# A nanobody against Gimesia cytochrome c

The surface that this nanobody covered on Gimesia cytochrome c had three parts: a lysine-rich loop near the N-terminus, a helix face mixing charged and hydrophobic side chains, and the end of another helix leading into a tryptophan-bearing loop. All structures and changes in binding described here were computed, and none was confirmed by measurement.

Target sequence: MAPVAAKNQKKIPAQEKVSQFMQAKLDSSKQVLEGMMTEDFQQIQKGAQKLIDMSNATQWQVVEGPVFAQQSAEFRSAAKELQDYAKKKNIDGVSLSYLHLTMTCIACHKQIKKTAVVMR

Starting nanobody: DVQLVESGGGLVHPGGSLRLSCAASGRTIRDLEMGWFRQAPGKDREFVAAIIGIIDRTYYADSVQGRFTISRDNDKNSVYLQMNSLKPEDTAVYYCAALKSLFSDFSEETADYWGRGTQVTVSS

Predicted structure:
């Protein structure tokens, strides 16, 4: 078999880059959850800030349609709410905000699966 | 408008090391995917390495995995390619490239910005 892989190394497919971006969001969400279970409000705030930063990334926003823009705004709102409750050390508010955040992630994944093969 | 300026190329013996730099201006590298391509004489330009700025995730071509390391310094608005265990096959012009959108392939055809290139020569 010819070594076609060397010539196939011309690019990084968008699907792979988006997968890695989503994995980074998952890692930050796990950091928040761990902080919730240990009542470490500093860890919750740090994880929420990473999520806020990622939601504001222009790389993510460049080709947003109206649906993705709305879902991104809902995600950002939930992440900011989460951070605000963490600053107040309000674990109940953090927990409700985390549920809200999770639902925005699920809603976006459902929409992406309906419209594109690019995302997994 | 983004400008990319590469530096650090040169001549090195096999097994040696070089560190390439790419200074960006016009936009923060936090907002870009940054990477390196290379082109040997008579060959197609090929992907070498890339980093997604906001999340610090890195990619490497199979031919350089384990030998090259891409990194960034947001304060200097620069990305670096540390090249170790260099081989004659690594001889090429190395180009810095940048891409604005996560939703586009990172490729020669789709990258938004290019540097002018820096020569790396690995020879006895």
């Amino acid at each position: 078999m010819a070594p076609v892989a060397a010539k196939n190394q011309k690019k990084i497919p968008a699907q792979e880059k988006v997968s890695q971006f989503m994995q980074a969001k998952l890692d930050s969400s796990k950091q928040v959850l761990e902080g919730m279970m240990t009542e470490d409000f500093q860890q919750i705030q740090k994880g929420a800030q990473k999520l806020i930063d990622m939601s504001n990334a222009t790389q993510w926003q460049v080709v947003e349609g109206p649906v993705f823009a709305q879902q991104s705004a809902e995600f950002r709102s939930a992440a900011k709410e989460l951070q605000d409750y963490a600053k107040k050390k309000n674990i109940d508010g953090v927990s409700l905000s985390y549920l809200h955040l999770t639902m925005t992630c699920i809603a976006c994944h459902k929409q992406i699966k309906k419209t594109a093969v690019v995302m997994r | 408008d983004v400008q990319l300026v590469e530096s650090g190329g040169g001549l090195v013996h096999p097994g040696g090391s070089l560190r390439l730099s790419c200074a960006a201006s016009g936009r923060t590298i936090r907002d870009l995917e940054m990477g390196w391509f290379r082109q040997a004489p008579g060959k197609d330009r090929e992907f070498v390495a890339a980093i997604i700025g906001i999340i610090d995730r890195t990619y490497y071509a199979d031919s350089v995995q384990g030998r090259f390391t891409i990194s960034r310094d947001n304060d200097k608005n620069s990305v670096y390619l540390q090249m170790n265990s260099l081989k004659p096959e690594d001889t090429a012009v190395y180009y810095c490239a940048a891409l604005k959108s996560l939703f586009s392939d990172f490729s020669e055809e789709t990258a938004d910005y290019w540097g002018r290139g820096t020569q790396v020569t690995v020879s006895s």

Numbering runs sequentially along each chain and follows no antibody scheme. Mutations were always in the nanobody, and each variant was built on the incumbent, the best design up to that point.

## The helix face

The first variant combined Y59H, L99F and F106Y. Y59 in CDR2 had rested on target I12 and E16. In CDR3, L99 had grazed target K17, while F106 had covered target I12 and paired with its backbone. The prediction put this variant far behind the starting design. It had no reliable modelled placement, so contacts could not explain the loss.

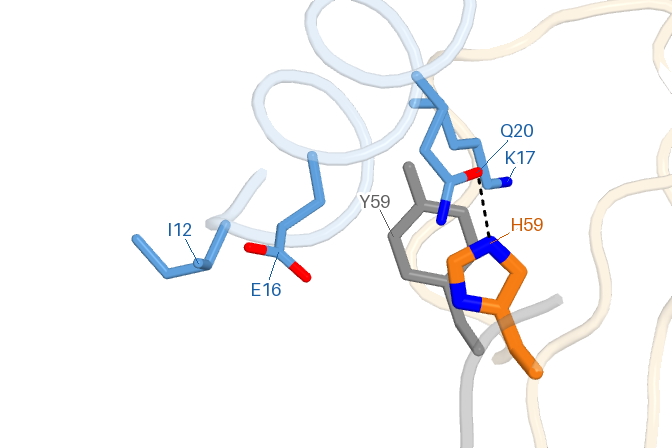
Y59H beside target I12, E16, K17 and Q20, with the old side chain gray, the new one orange and target residues blue. Here and below, any dashes link polar atoms that lie close in one sampled model; the discussion ignores those that don't recur across predictions.

Next came I54V, Y59A, S101T and L102M. I54 had touched target F21 and A57, Y59 target I12 and E16, and S101 target K17 and V62. L102 had lain among target K17, V18, F21, Q59 and W60. Carrying these mutations, the binder was expected to attach far less firmly. No dependable pose emerged, though trimming two CDR2 side chains may have cost packing.

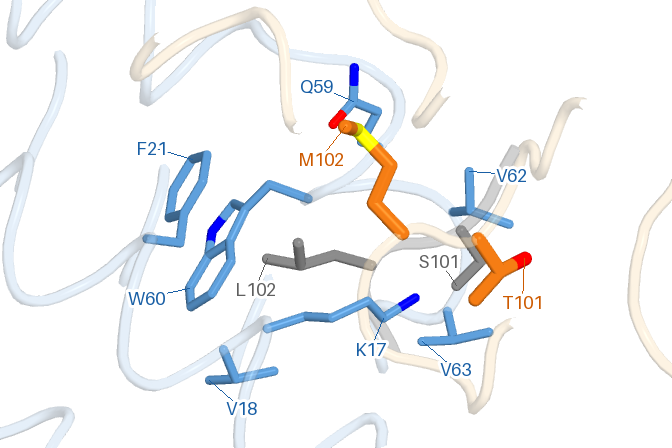
L102M and S101T laid onto the earlier pose, near target K17, V18, F21, Q59, W60 and V62.

Y59F, L102Y and S104R revisited the side chains on target I12 and E16 and between target F21 and W60, along with a serine whose backbone bonded to target K17. All told, this variant was predicted to bind more strongly, and it became the incumbent. F59 kept its neighbours and added target K17 and Q20, suggesting that the ring fitted the helix better without its hydroxyl. Y102 leaned on target F21, and both it and R104 kept backbone bonds to target K17, although S101 lost its own. No single mutation could be credited.

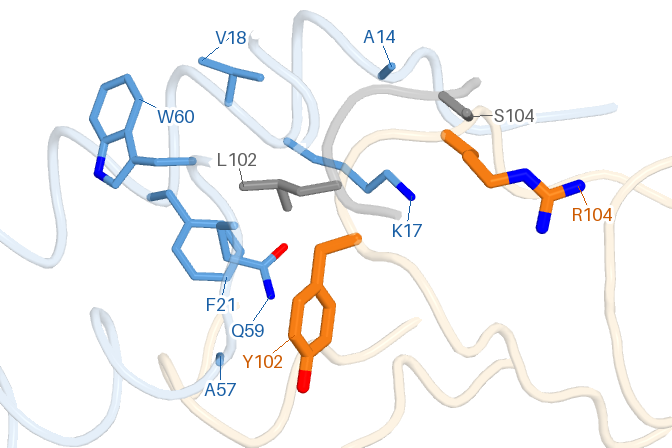
L102Y and S104R with target A14, K17, V18, F21, Q59 and W60.

## Around target K11 and I12

L99R, F103L and F106K altered CDR3, where L99 had brushed target K17, F103 had met target V18, F21 and V62, and F106 had held target I12. If tested, this variant would be expected to trail the incumbent badly. Its placement was uncertain, but two added positive charges may have suited the lysine-rich surface poorly.

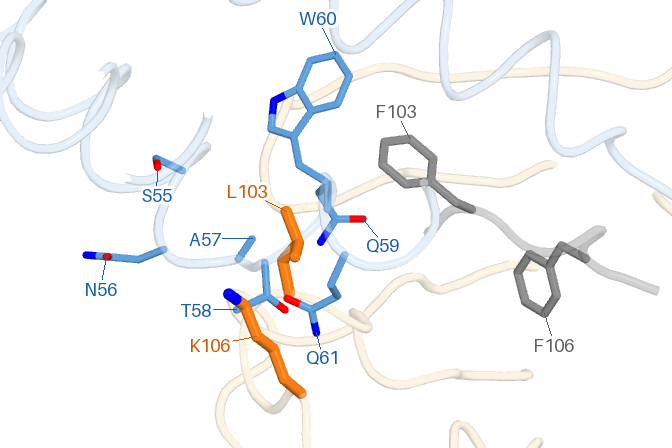
F103L and F106K laid onto the earlier pose, with target S55 through Q61.

A50L and L99A changed residues that had only skimmed target I12 and K17, respectively. With this pair, the binder was modelled as attaching more firmly, and both mutations were carried forward. L50, in CDR2, settled against target I12, while F106 gave up its packing there and A99 made no lasting contact. The leucine may have filled spare hydrophobic space, or the alanine may have eased crowding.

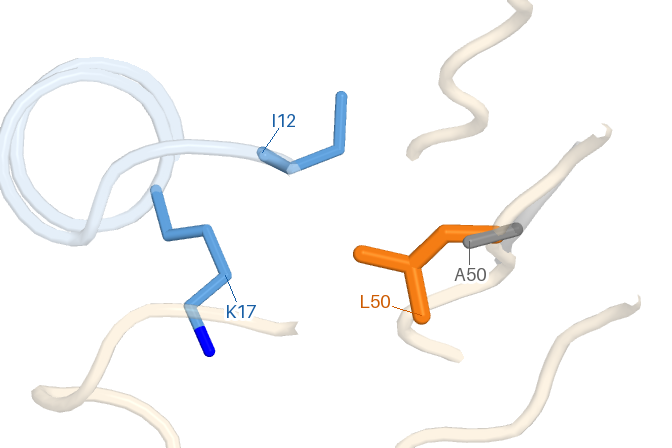
A50L with target I12 and K17.

S101T, D105I and F106W followed. S101 had lightly touched target K17 and Q61, and F106 had paired with the backbone of target I12. D105 had formed a salt bridge with target K11 and a hydrogen bond to the backbone of target A14. Overall, computed binding was much weaker. I105 still touched target K11 but made neither polar interaction, a loss that probably outweighed the packing of W106 on target I12. T101 stayed peripheral.

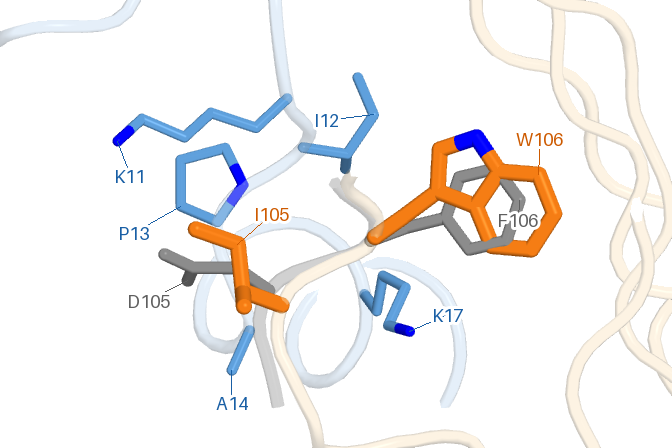
D105I and F106W with target K11, I12, P13, A14 and K17.

## The tryptophan loop and neighbouring helices

Another variant joined I29F, G53E, I55P and F103D. I29 and G53 had made no stable contact. I55 had lain against target Q20, F21, A24 and M54, and F103 now sat by target V18, T58 and Q61. The prediction placed this variant ahead, making it the incumbent.

D103 hydrogen-bonded to the backbone of target Q61, V62 and V63. A carboxylate can accept bonds from exposed loop amides, which a phenyl ring cannot do, and this plausibly helped. However, P55 also traded target Q20 for W60, and binder I52 and I54 gained contacts with that tryptophan, so the gain belonged to the set. Binder D31 picked up a bond to target Q59, while F29 and E53 had no steady partners.

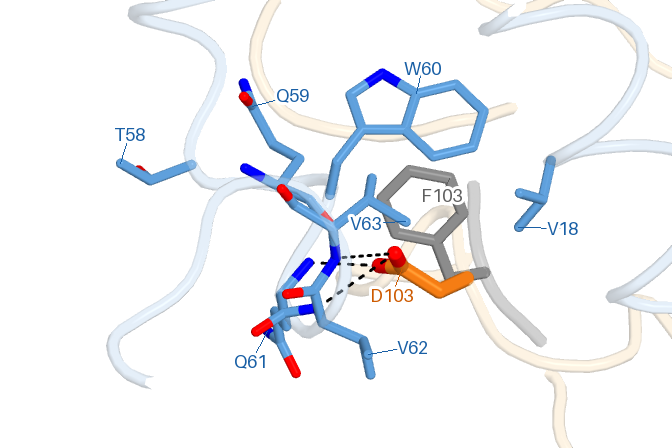
F103D with target V18 and T58 through V63.

R57N, D103I, D105Y and E108Y each removed a charge. R57 had bonded to target Q20 and bridged to target D27, D103 had held the target loop backbone, D105 had paired with target K11, and E108 had grazed target K10. So altered, the binder was predicted to hold far less firmly. It could not be placed with confidence, perhaps because several polar anchors had gone at once.

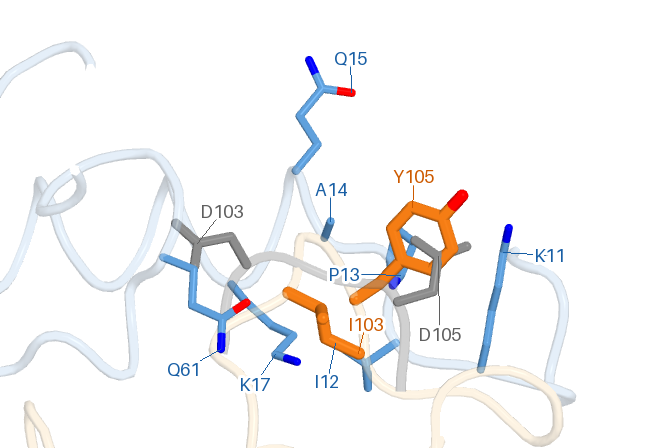
D103I and D105Y laid onto the earlier pose, with target K11 through Q15, K17 and Q61.

R57S, D103S, F106E and S107K again changed the partners of target D27 and the Q61 to V63 backbone, plus the residues beside target I12 and K11. Taken together, they gave much weaker predicted binding. Without a trustworthy pose the cause stayed open, although serines probably could not replace the charged groups, and K107 may have repelled target K11.

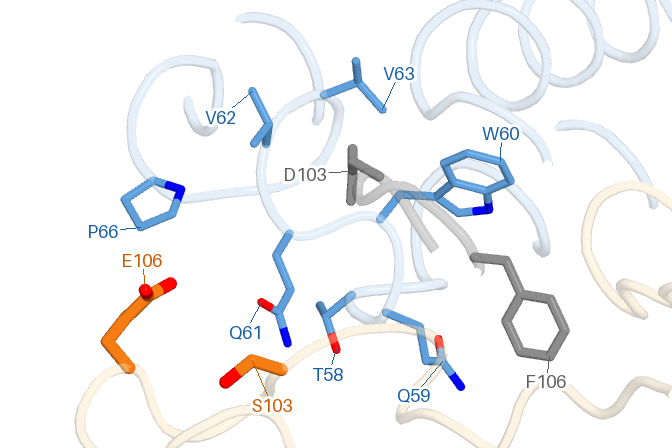
D103S and F106E laid onto the earlier pose, with target T58 through V63 and P66.

## Polar contacts across the site

S101G and D105T replaced a serine resting on target Q61 and the aspartate bonded to target K11 and A14. In a test, this variant would be expected to fall far behind the incumbent. T105 kept the bond to target A14 and touched target K11 and P13, but formed no salt bridge, which suggested that the charge mattered. G101 may have contributed by loosening CDR3, and framework F47 also lost its backbone bond to target Q9.

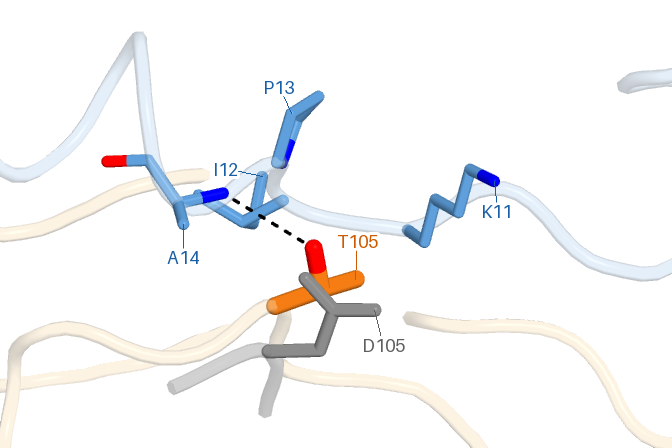
D105T with target K11, I12, P13 and A14.

I54T, R57D and Y102Q came together. I54 had covered target D53, M54 and A57, and R57 had engaged target Q20, A24 and D27. Y102 by now lay along target Q59 and W60. Bearing these mutations, the binder was computed to attach much less firmly. All three new residues made only glancing contact. Smaller polar side chains probably buried less surface, and D57 put a like charge in place of the partner of target D27.

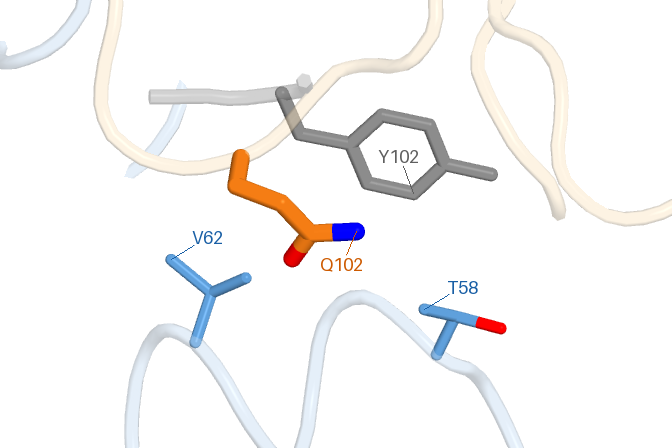
Y102Q with target T58 and V62, the old binder laid onto the new pose.

K100H, Y102K, D105K and S107Y all fell in CDR3. K100 had brushed target Q59, Y102 had rested on target Q59 and W60, and D105 and S107 had both met target K11. On balance, the variant was predicted to bind far more weakly. No convincing placement was found, though reversing the charge opposite target K11 was a plausible cause.

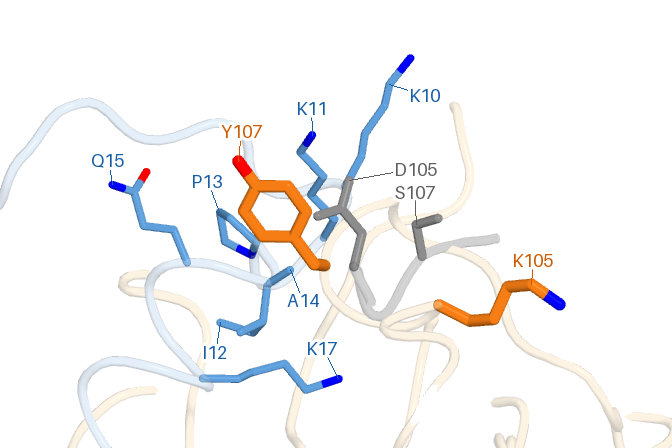
S107Y and D105K laid onto the earlier pose, with target K10 through Q15 and K17.

## The surface under CDR1 and CDR2

D31E, F59T and F106Y spanned all three CDRs. D31 had bonded to target Q59, F59 had covered target I12, E16, K17 and Q20, and F106 had paired with the backbone of target I12. The calculation left this variant far short of the incumbent. E31 lost the hydrogen bond, while Y106 kept the backbone pairing. T59 touched target I12 and bonded to target Q20, apparently a poor exchange for the ring's broad coverage.

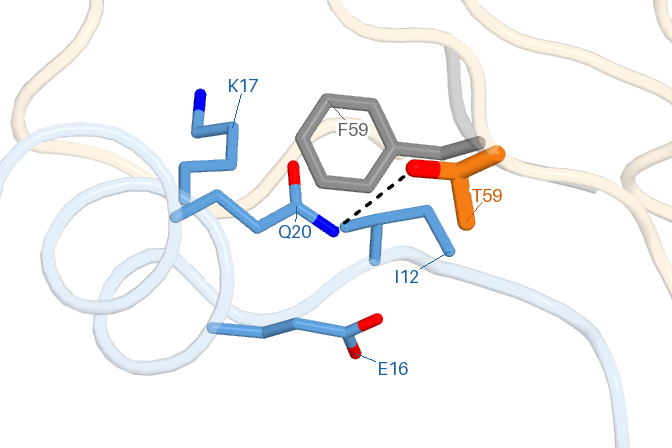
F59T with target I12, E16, K17 and Q20.

I52A, I54L and Y102H changed residues that had all contacted target W60, I54 through a backbone hydrogen bond. With them, the binder was expected to grip much less firmly. A52 had no stable contact, L54 kept its packing but lost that bond, and H102 packed against target T58 instead. Letting go of the tryptophan probably cost more than binder E53 gained at target A57 and T58.

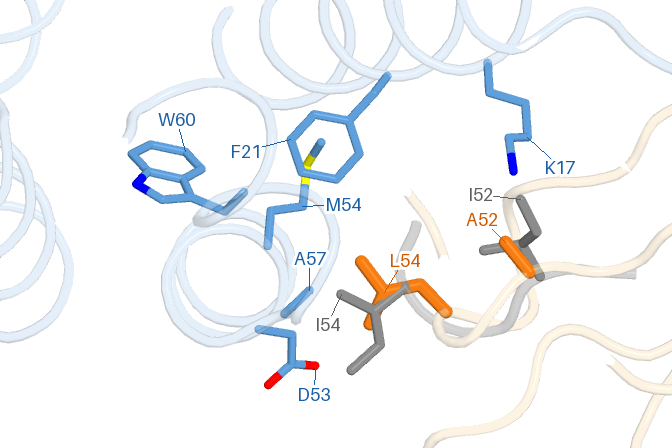
I54L and I52A with target K17, F21, D53, M54, A57 and W60.

D31N and I52A altered the hydrogen-bond partner of target Q59 and a side chain resting on target W60. All told, modelled binding was far weaker. Neither new residue held a contact, binder P55 lost target W60, and Y102 lost its backbone pairing with target Q59. Both I52A variants thus hinted that isoleucine helped seat this target loop, though neither isolated it.

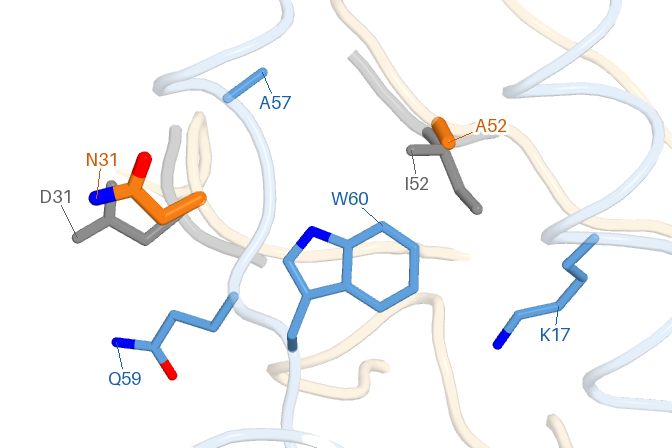
D31N and I52A with target K17, A57, Q59 and W60.

F59L, Y102R and D105K replaced the ring on the target helix, the ring on target Q59 and W60, and the salt-bridge partner of target K11. This variant was predicted to land far behind the incumbent. Its pose was unresolved, leaving lost aromatic packing and charge repulsion as possibilities only.

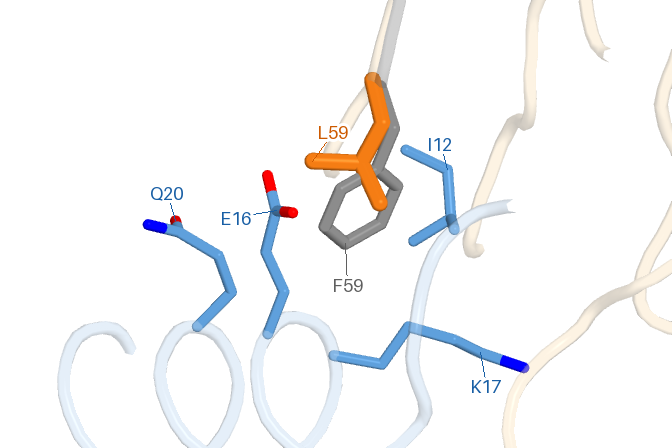
F59L laid onto the earlier pose, with target I12, E16, K17 and Q20.

## The whole interface

The best design carried I29F, A50L, G53E, I55P, Y59F, L99A, L102Y, F103D and S104R. It was predicted to bind far better than the start, with moderate confidence in the modelled interface.

Final nanobody: DVQLVESGGGLVHPGGSLRLSCAASGRTFRDLEMGWFRQAPGKDREFVALIIEIPDRTFYADSVQGRFTISRDNDKNSVYLQMNSLKPEDTAVYYCAAAKSYDRDFSEETADYWGRGTQVTVSS

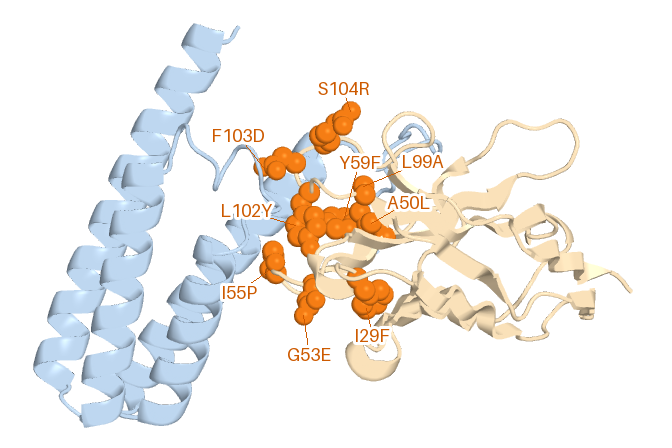
The final complex, with the target pale blue, the binder pale orange and side chains that differ from the start as orange spheres.

Because every variant combined mutations, preferences at single positions remained inferences. The predictions favored charged anchors on the binder: D105 opposite target K11, D103 against the backbone of target Q61 to V63, and R57 opposite target D27. Binder E33 and D44, never varied, added salt bridges to target K17 and K10.

Between these anchors, the predictions favored hydrophobic packing, with F59 and nearby L50 on the target helix, and I52, I54, P55 and Y102 around target M54 and W60. They also favored a small residue at binder position 99, and keeping D31 by target Q59 and F106 by target I12. They went against sets of mutations that shrank the side chains at binder positions 52, 59 or 102, neutralized an anchor, or put positive charge opposite target K11.